# Nanobody replacements against a DUF6314 protein

The starting design was a nanobody (VHH) modelled with all three CDRs against a DUF6314 domain-containing protein from Rhodobacterales. All structures and effects on binding here were computational predictions, not measurements.

Target sequence: MLTLADFAGTWRLHRTIEDHLGPPGRFEGVASLRPEGDGLRYREDGVLRLGDGPAMAAHRDYLWHHAGDLIEVRFPDGRPFHAFRPEGCAPGTDHPCGLDLYRVTYDVTAWPAWGTEWVVTGPAKDYRMRSAYRRA

Starting nanobody, numbered sequentially: QVQLQESGGGLVQAGGSLRLSCAASGSTSLIGIMGWYRQAPGKEREQVAGITKKDYIEYADSVKGRFTISRDNDTVYLQMNSLKPEDTAVYYCAAEVLTYDGIDDDYIYWGQGTQVTVSS

A model of the two together, with the target as the first chain:
């Protein structure tokens, strides 16, 4: 079973988005997980393209901490987001937000390559997002 | 980037009608919700109506039955009937875009606003 420290460092990130309400998306970028407090600060920066559209800069941040055998992921302001077990290929905890539902799966079976899949549904949302991480 | 251009505001007598339009341009494939907000002097901006890509529609209670939102591709309309002096405000078109980042998708692009004035 991996620990939080195993994720530290810099990762090349490739993401595909299958949006059932819009064009497909691609994201290419870099993610870093660096020590901050008693956890890691996750930061990704990159470029998103939807269909044949223009390149769009994009970024996001999260906070990662141990919660027992789980890794808890929070938004930068500390609000909870989800948690996952860093072992095998398993679903993390669901994240309901208003009428939207965010479901995630983490796959660490090919470590140090790892990835996630998000399935997001709601009144204005219907997409699946797959992210692949490789050490930089 | 999303740009929003409103039109259709103006001065109208109570009981009259106006139709607002808002055309979106730019990265419009990211837009999940379009709608209208309004702000009267000294008050907070409030949602009037919204419509999603799935055509789910929501109205503020104060306008239900009098206002109708509709969408044609990247253009949204607000038909305002039976107008009252209390409807006087600057009306803003709004577009909420997807960021594909969990719940941090409340980025809202705003139009410049169009004045609606309802005289008694």
């Amino acid at each position: 079973m991996l620990t939080l420290a195993d994720f530290a460092g810099t990762w090349r990130l490739h993401r595909t988005i299958e949006d059932h309400l819009g064009p497909p998306g691609r994201f290419e970028g870099v993610a870093s997980l660096r020590p901050e407090g008693d956890g890691l600060r996750y930061r990704e920066d990159g470029v998103l393209r939807l269909g044949d559209g223009p390149a769009m800069a994009a970024h996001r941040d999260y906070l990662w901490h141990h919660a027992g055998d789980l890794i808890e992921v929070r938004f930068p302001d500390g609000r909870p987001f989800h948690a996952f077990r860093p072992e095998g290929c398993a679903p993390g905890t669901d994240h309901p937000c208003g009428l939207d539902l965010y479901r995630v799966t983490y796959d660490v079976t090919a470590w140090p390559a790892w990835g996630t899949e998000w399935v997001v549904t709601g009144p204005a949302k219907d997409y699946r997002m797959r992210s692949a991480y490789r050490r930089a | 980037q999303v740009q929003l251009q409103e039109s259709g505001g103006g001065l109208v007598q109570a009981g009259g009608s106006l139709r607002l339009s808002c055309a979106a341009s730019g990265s419009t494939s990211l837009i999940g919700i379009m709608g209208w907000y309004r702000q009267a002097p000294g008050k907070e901006r409030e949602q009037v109506a919204g419509i999603t890509k799935k055509d789910y529609i929501e109205y503020a209670d104060s306008v239900k039955g009098r206002f109708t939102i509709s969408r044609d591709n990247d253009t949204v309309y607000l038909q305002m009937n039976s107008l009252k002096p209390e409807d006087t405000a600057v009306y803003y078109c709004a577009a909420e875009v997807l960021t594909y980042d969990g719940i941090d998708d409340d980025y809202i692009y705003w139009g410049q606003g169009t004045q609606v004035t309802v005289s008694s």

CDR1 rested on target Pro23, Leu50, Met56 and Ala124, while CDR2 hydrogen-bonded to the target backbone at Leu21 and around Pro123. In CDR3, Tyr100 lay against target Ile17 and Tyr127, and Ile103 sat in a largely aromatic pocket.

## S27W+Y100L

Binder Ser27 grazed target Met56. Binder Tyr100, besides its packing, hydrogen-bonded to target Asp19 and, through its backbone, Arg60. Binding was evaluated for S27W+Y100L, which was predicted to hurt it greatly. No reliable pose emerged. Losing the tyrosine's ring and hydroxyl was a plausible cause, but neither replacement was tested alone.

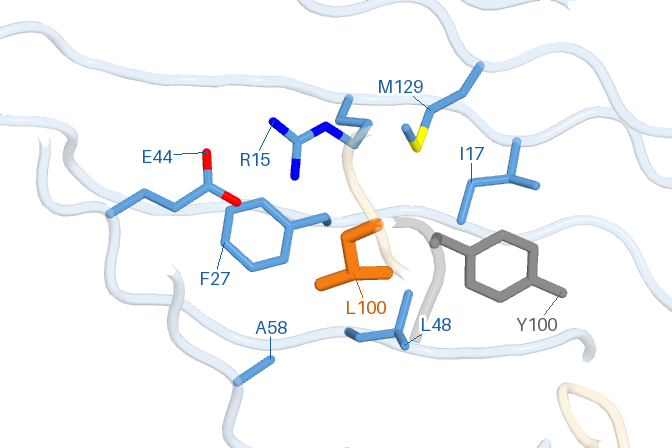
Y100L near target Ile17, Phe27 and Leu48, with the old side chain gray, the new one orange and target residues blue. These views use one predicted model apiece and draw its polar contacts as dashes; only those that persist from model to model count as bonds in the text.

## K54M

In CDR2, Lys54 lay against target Leu21 and Pro123 and hydrogen-bonded to the backbone of Gly122 and Lys125. In the presence of K54M, predicted binding appeared diminished. The nanobody could not be placed with confidence, perhaps because methionine lacks the amino group for those bonds.

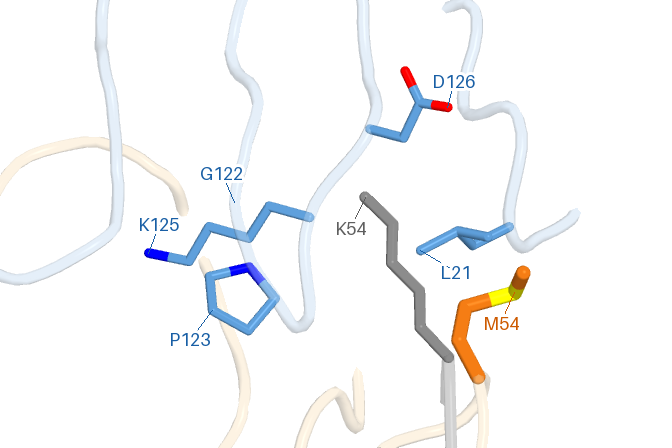
K54M laid onto the earlier pose, beside target Leu21, Gly122 and Lys125.

## T52L+G102P

Binder Thr52 touched target Pro123 and Ala124, hydrogen-bonding to the Pro123 backbone; the backbone of binder Gly102 bonded to target Tyr102. In the T52L+G102P variant, modelled recognition was poorer. The pose was uncertain. Leucine lacks a hydroxyl and proline a backbone NH, so either could have cost a hydrogen bond.

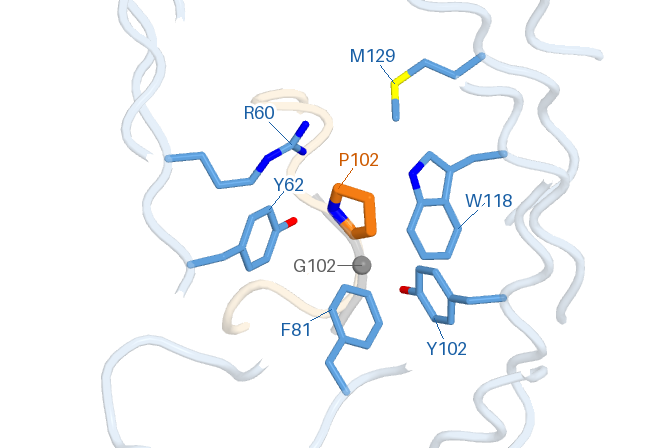
G102P near target Arg60, Tyr62 and Tyr102.

## T52N+Y56M

Thr52 and Tyr56 of CDR2 both leaned on target Pro123. Under T52N+Y56M, computed binding was worse. No dependable structure resulted, leaving a misplaced polar group and a lost aromatic ring as possible causes.

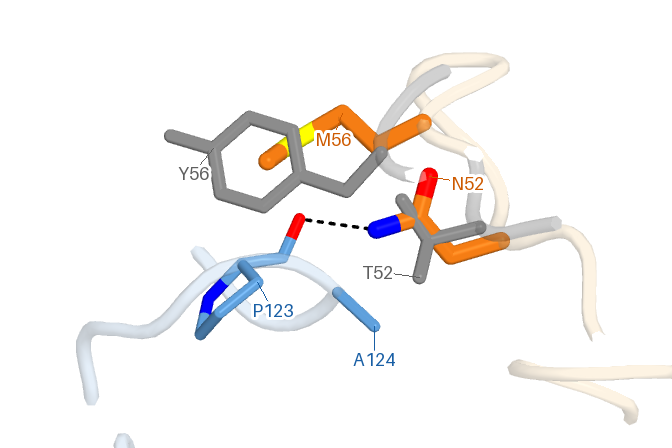
T52N+Y56M beside target Pro123 and Ala124.

## I103P

Binder Ile103 occupied the pocket formed by target Phe75, His95, Cys97 and Tyr102. When I103P was introduced, predicted binding improved, and this design became the current lead. Proline kept those contacts and added target Phe81, while binder Asp104 gained a salt bridge to target Arg79. The compact ring probably suited the aromatic walls and may have stiffened CDR3.

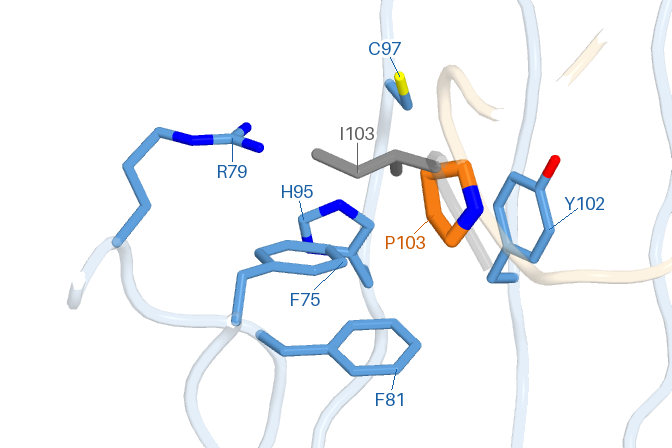
I103P among target Phe75, Phe81, His95, Cys97 and Tyr102.

## Y56P

In the current lead, Tyr56 touched target Leu99 and Pro123. With Y56P in place, expected binding fell. Proline made no lasting contact, and binder Thr52 and Lys54 lost their bonds to the target backbone at Pro123 and Gly122, suggesting that CDR2 had been distorted.

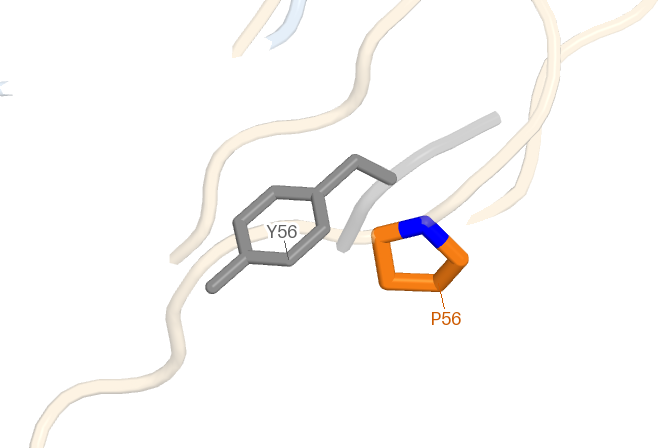
Y56P, with the old binder laid onto the new pose and no target residue close enough to draw.

## Y56N+D101Y

Binder Tyr56 rested on target Leu99 and Pro123, and the backbone of binder Asp101 hydrogen-bonded to target Tyr62. On evaluation, Y56N+D101Y hurt predicted binding severely. No credible pose was found. Lost packing in CDR2 or added bulk in CDR3 could have been responsible.

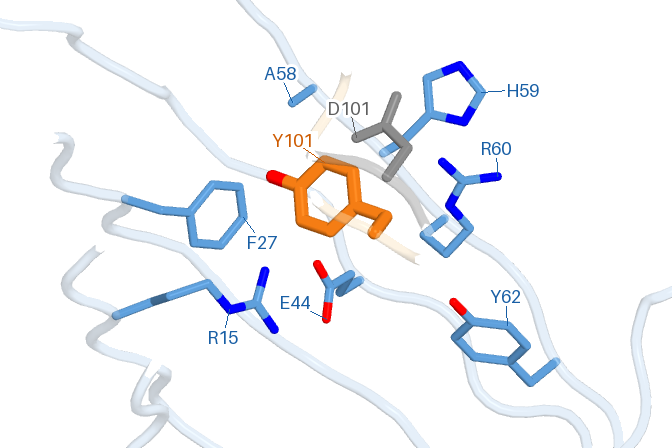
D101Y near target His59, Arg60 and Tyr62.

## Y56Q+G102S

This design replaced the same tyrosine along with binder Gly102, which now only brushed target Arg60, Tyr62 and Tyr102. With Y56Q+G102S present, modelled binding appeared sharply diminished. Placement was unreliable, so losing the ring could not be separated from losing glycine's flexibility.

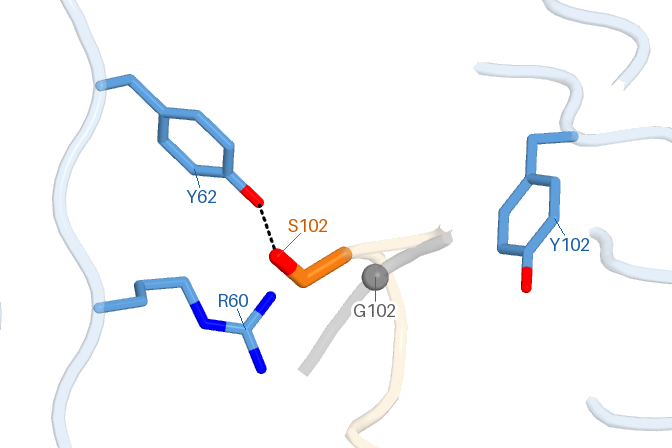
G102S beside target Arg60, Tyr62 and Tyr102.

## T52L+P103V

Binder Thr52 bonded to the backbone of target Pro123, and binder Pro103 filled the aromatic pocket. In the T52L+P103V variant, predicted recognition was much poorer. The complex had no trustworthy arrangement. Leucine again removed the hydroxyl, though valine may also have loosened CDR3.

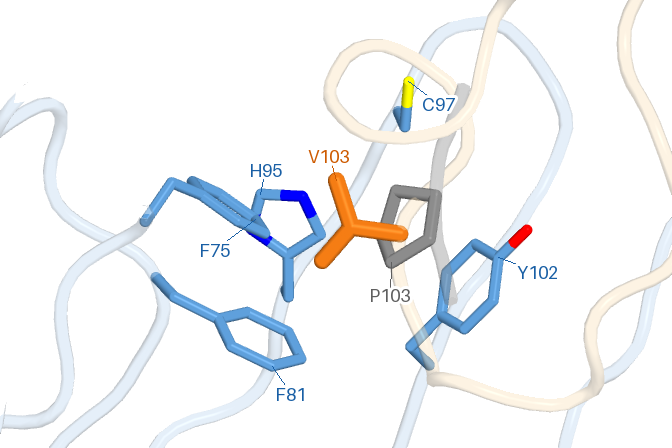
P103V among target Phe75, Phe81, His95 and Tyr102.

## Y56W

Binder Tyr56 lay across target Leu99 and Pro123. Under Y56W, computed binding was about the same, and the current lead kept tyrosine. Tryptophan touched the same residues, suggesting that either aromatic face could cover this nonpolar patch.

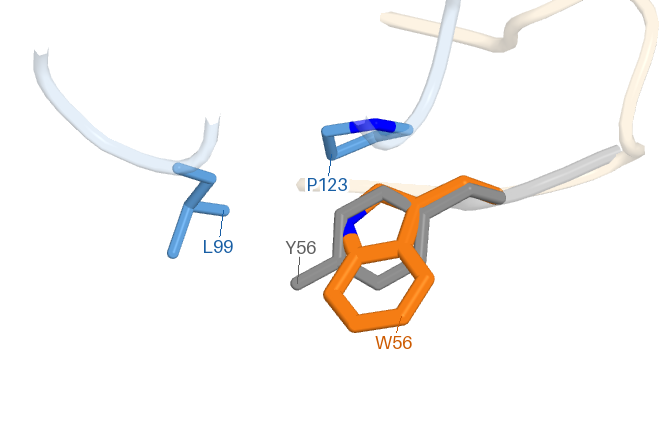
Y56W beside target Leu99 and Pro123.

## K53M

Lys53 in CDR2 hydrogen-bonded to the backbone of target Leu21. When K53M was introduced into the current lead, predicted binding weakened. Methionine only skimmed that leucine, and binder Thr52 and Lys54 lost their bonds to target Pro123 and Gly122. The disturbance seemed to spread along the loop.

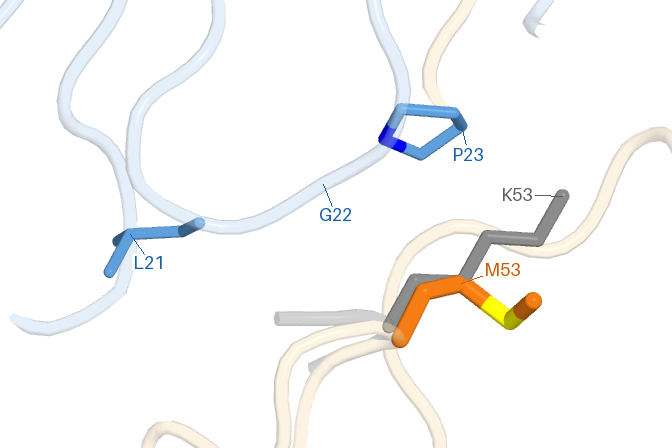
K53M near target Leu21, Gly22 and Pro23, with the old binder laid onto the new pose.

## T52F+G102W

Binder Thr52 sat against target Pro123 and Ala124, while binder Gly102 lightly touched target Arg60, Tyr62 and Tyr102. With T52F+G102W in place, expected binding fell steeply. No convincing pose remained; a large ring may have crowded either site.

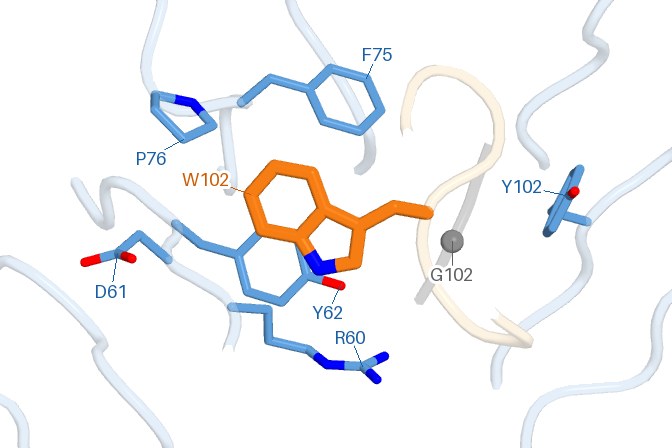
G102W near target Arg60, Tyr62, Phe75 and Tyr102.

## T52L+P103Y

Binder Thr52 held the target backbone at Pro123, and binder Pro103 nestled against target Phe75, Phe81 and their neighbours. Binding was evaluated for T52L+P103Y and predicted to suffer greatly. The pose was unresolved. Tyrosine may have been too large for the pocket, but every design carrying T52L had fared poorly.

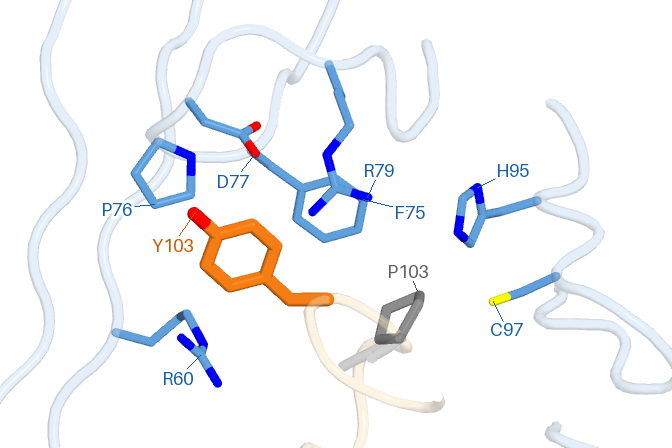
P103Y near target Phe75, Arg79, His95 and Cys97.

## D106N

Asp106 in CDR3 had no stable target contact. In the presence of D106N, modelled binding appeared unaffected, and the replacement was not kept. Asparagine just grazed target Lys125, so the charge seemed to matter little in this lead.

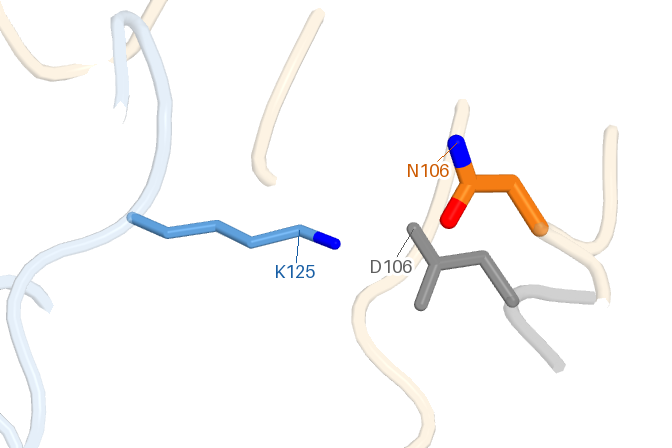
D106N beside target Lys125.

## G32R+T52S

Gly32 in CDR1 scarcely reached target Ala124; binder Thr52 touched that residue and bonded to target Pro123. In the G32R+T52S variant, predicted recognition was better, and both replacements joined I103P in the current lead.

Binder Arg32 formed a salt bridge with target Asp19 and lay against Leu21 and Ala124, while binder Ser52 preserved the bond to the Pro123 backbone. Binder Tyr100 gained contact with target Met129, and binder Asp101 lost its bond to target Tyr62. A new charge pair alongside a retained hydroxyl could explain the gain, though neither replacement was isolated.

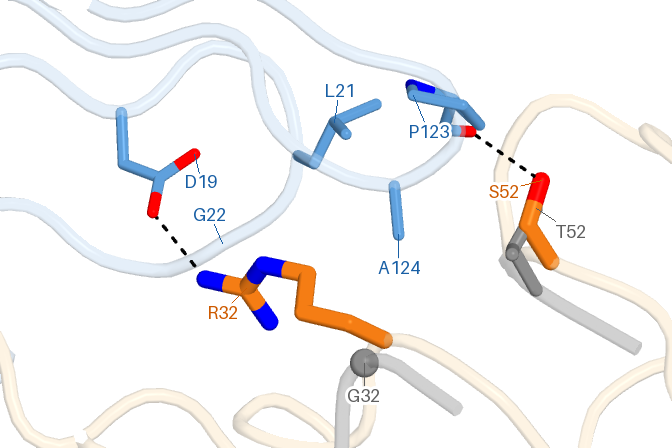
G32R+T52S beside target Asp19, Leu21, Pro123 and Ala124.

## D105S+Y107I

Binder Asp105 had initially bonded to target Tyr102 and Lys125, but in the current lead neither it nor binder Tyr107 held a steady contact. Under D105S+Y107I, computed binding was better, and both were carried forward. Neither new residue engaged the target consistently. Binder Ser29 took over from Leu30 against target Pro23, and binder Tyr100 lost target Met129. These contacts did not explain the gain.

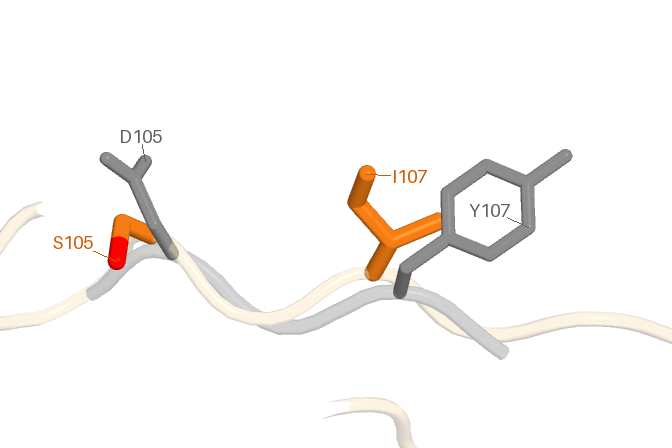
D105S+Y107I, with no target residue close enough to draw.

## K53V+D106S

Binder Lys53 both touched target Leu21 and bonded to its backbone, and binder Asp106 now formed a salt bridge with target Lys125. Introducing K53V+D106S left predicted binding essentially unchanged, so the current lead stood. Both polar links disappeared, but valine still rested on target Leu21. Binder Tyr56 regained target Leu99, and binder Leu30 replaced Ser29 against target Pro23. Nonpolar packing may have offset the losses.

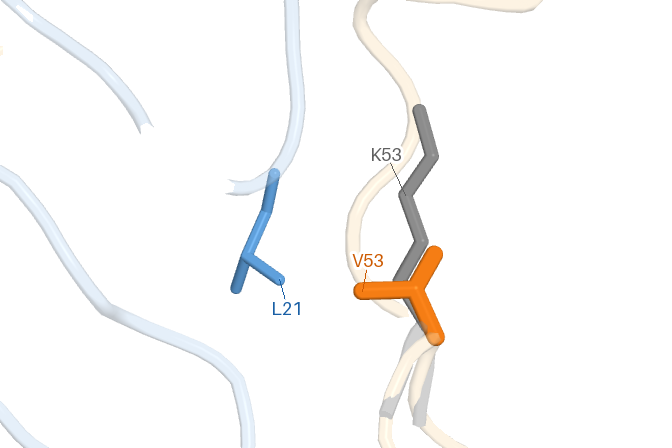
K53V beside target Leu21.

## S29M+S52I

Binder Ser29 touched target Pro23, while binder Ser52 touched target Ala124 and bonded to the Pro123 backbone. With S29M+S52I in place, expected binding fell sharply. Methionine met target Leu50 instead, and isoleucine sat against target Pro123 and Ala124 without the hydrogen bond. Binder Lys53 lost its hold on target Leu21, although binder Arg32 traded packing on target Ala124 for a bond to its backbone. This fitted a need for a small hydroxyl side chain at position 52, but S29M may have contributed.

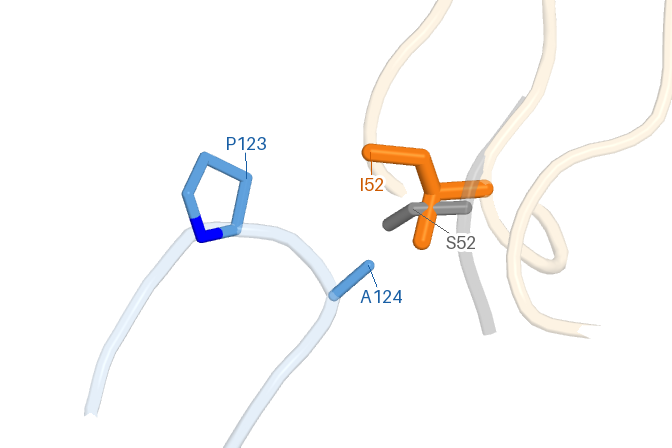
S52I beside target Pro123 and Ala124.

## G32R+T52S+I103P+D105S+Y107I

The best design overall carried these five replacements. It was predicted to bind far better than the start, with moderate confidence in the modelled interface.

Final sequence: QVQLQESGGGLVQAGGSLRLSCAASGSTSLIRIMGWYRQAPGKEREQVAGISKKDYIEYADSVKGRFTISRDNDTVYLQMNSLKPEDTAVYYCAAEVLTYDGPDSDIIYWGQGTQVTVSS

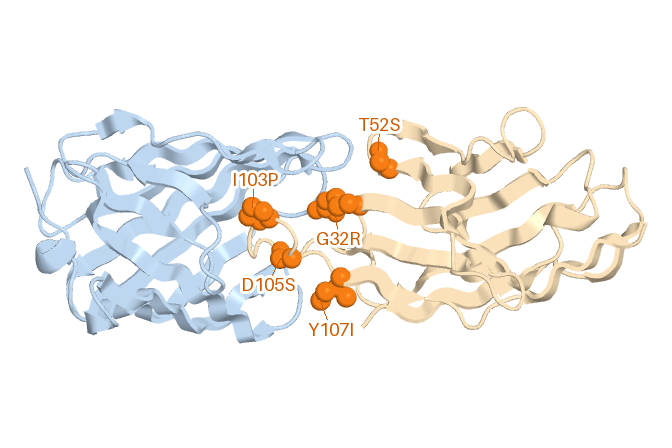
The final complex, with the target pale blue, the binder pale orange and side chains differing from the start as orange spheres.

## What the predictions favored

In CDR3, the predictions favored proline at 103 for the target's aromatic pocket. Binder Tyr100 and Arg32 shared target Asp19, combining polar bonds with packing, though neither position was changed alone. Binder Ser105 and Ile107 helped as a pair for unclear reasons, and the charge at 106 appeared dispensable.

In CDR2, they favored side chains able to bond to the target backbone around Pro123: serine or threonine at 52 and lysine at 54, supported by an aromatic ring at 56. Position 53 tolerated valine alongside D106S, but did worse with methionine.

The choices to avoid were larger residues at binder position 52, nonaromatic ones at 56 and replacements of Gly102. Every design containing one was predicted to bind less well, although most also carried a second replacement that could have shared the blame.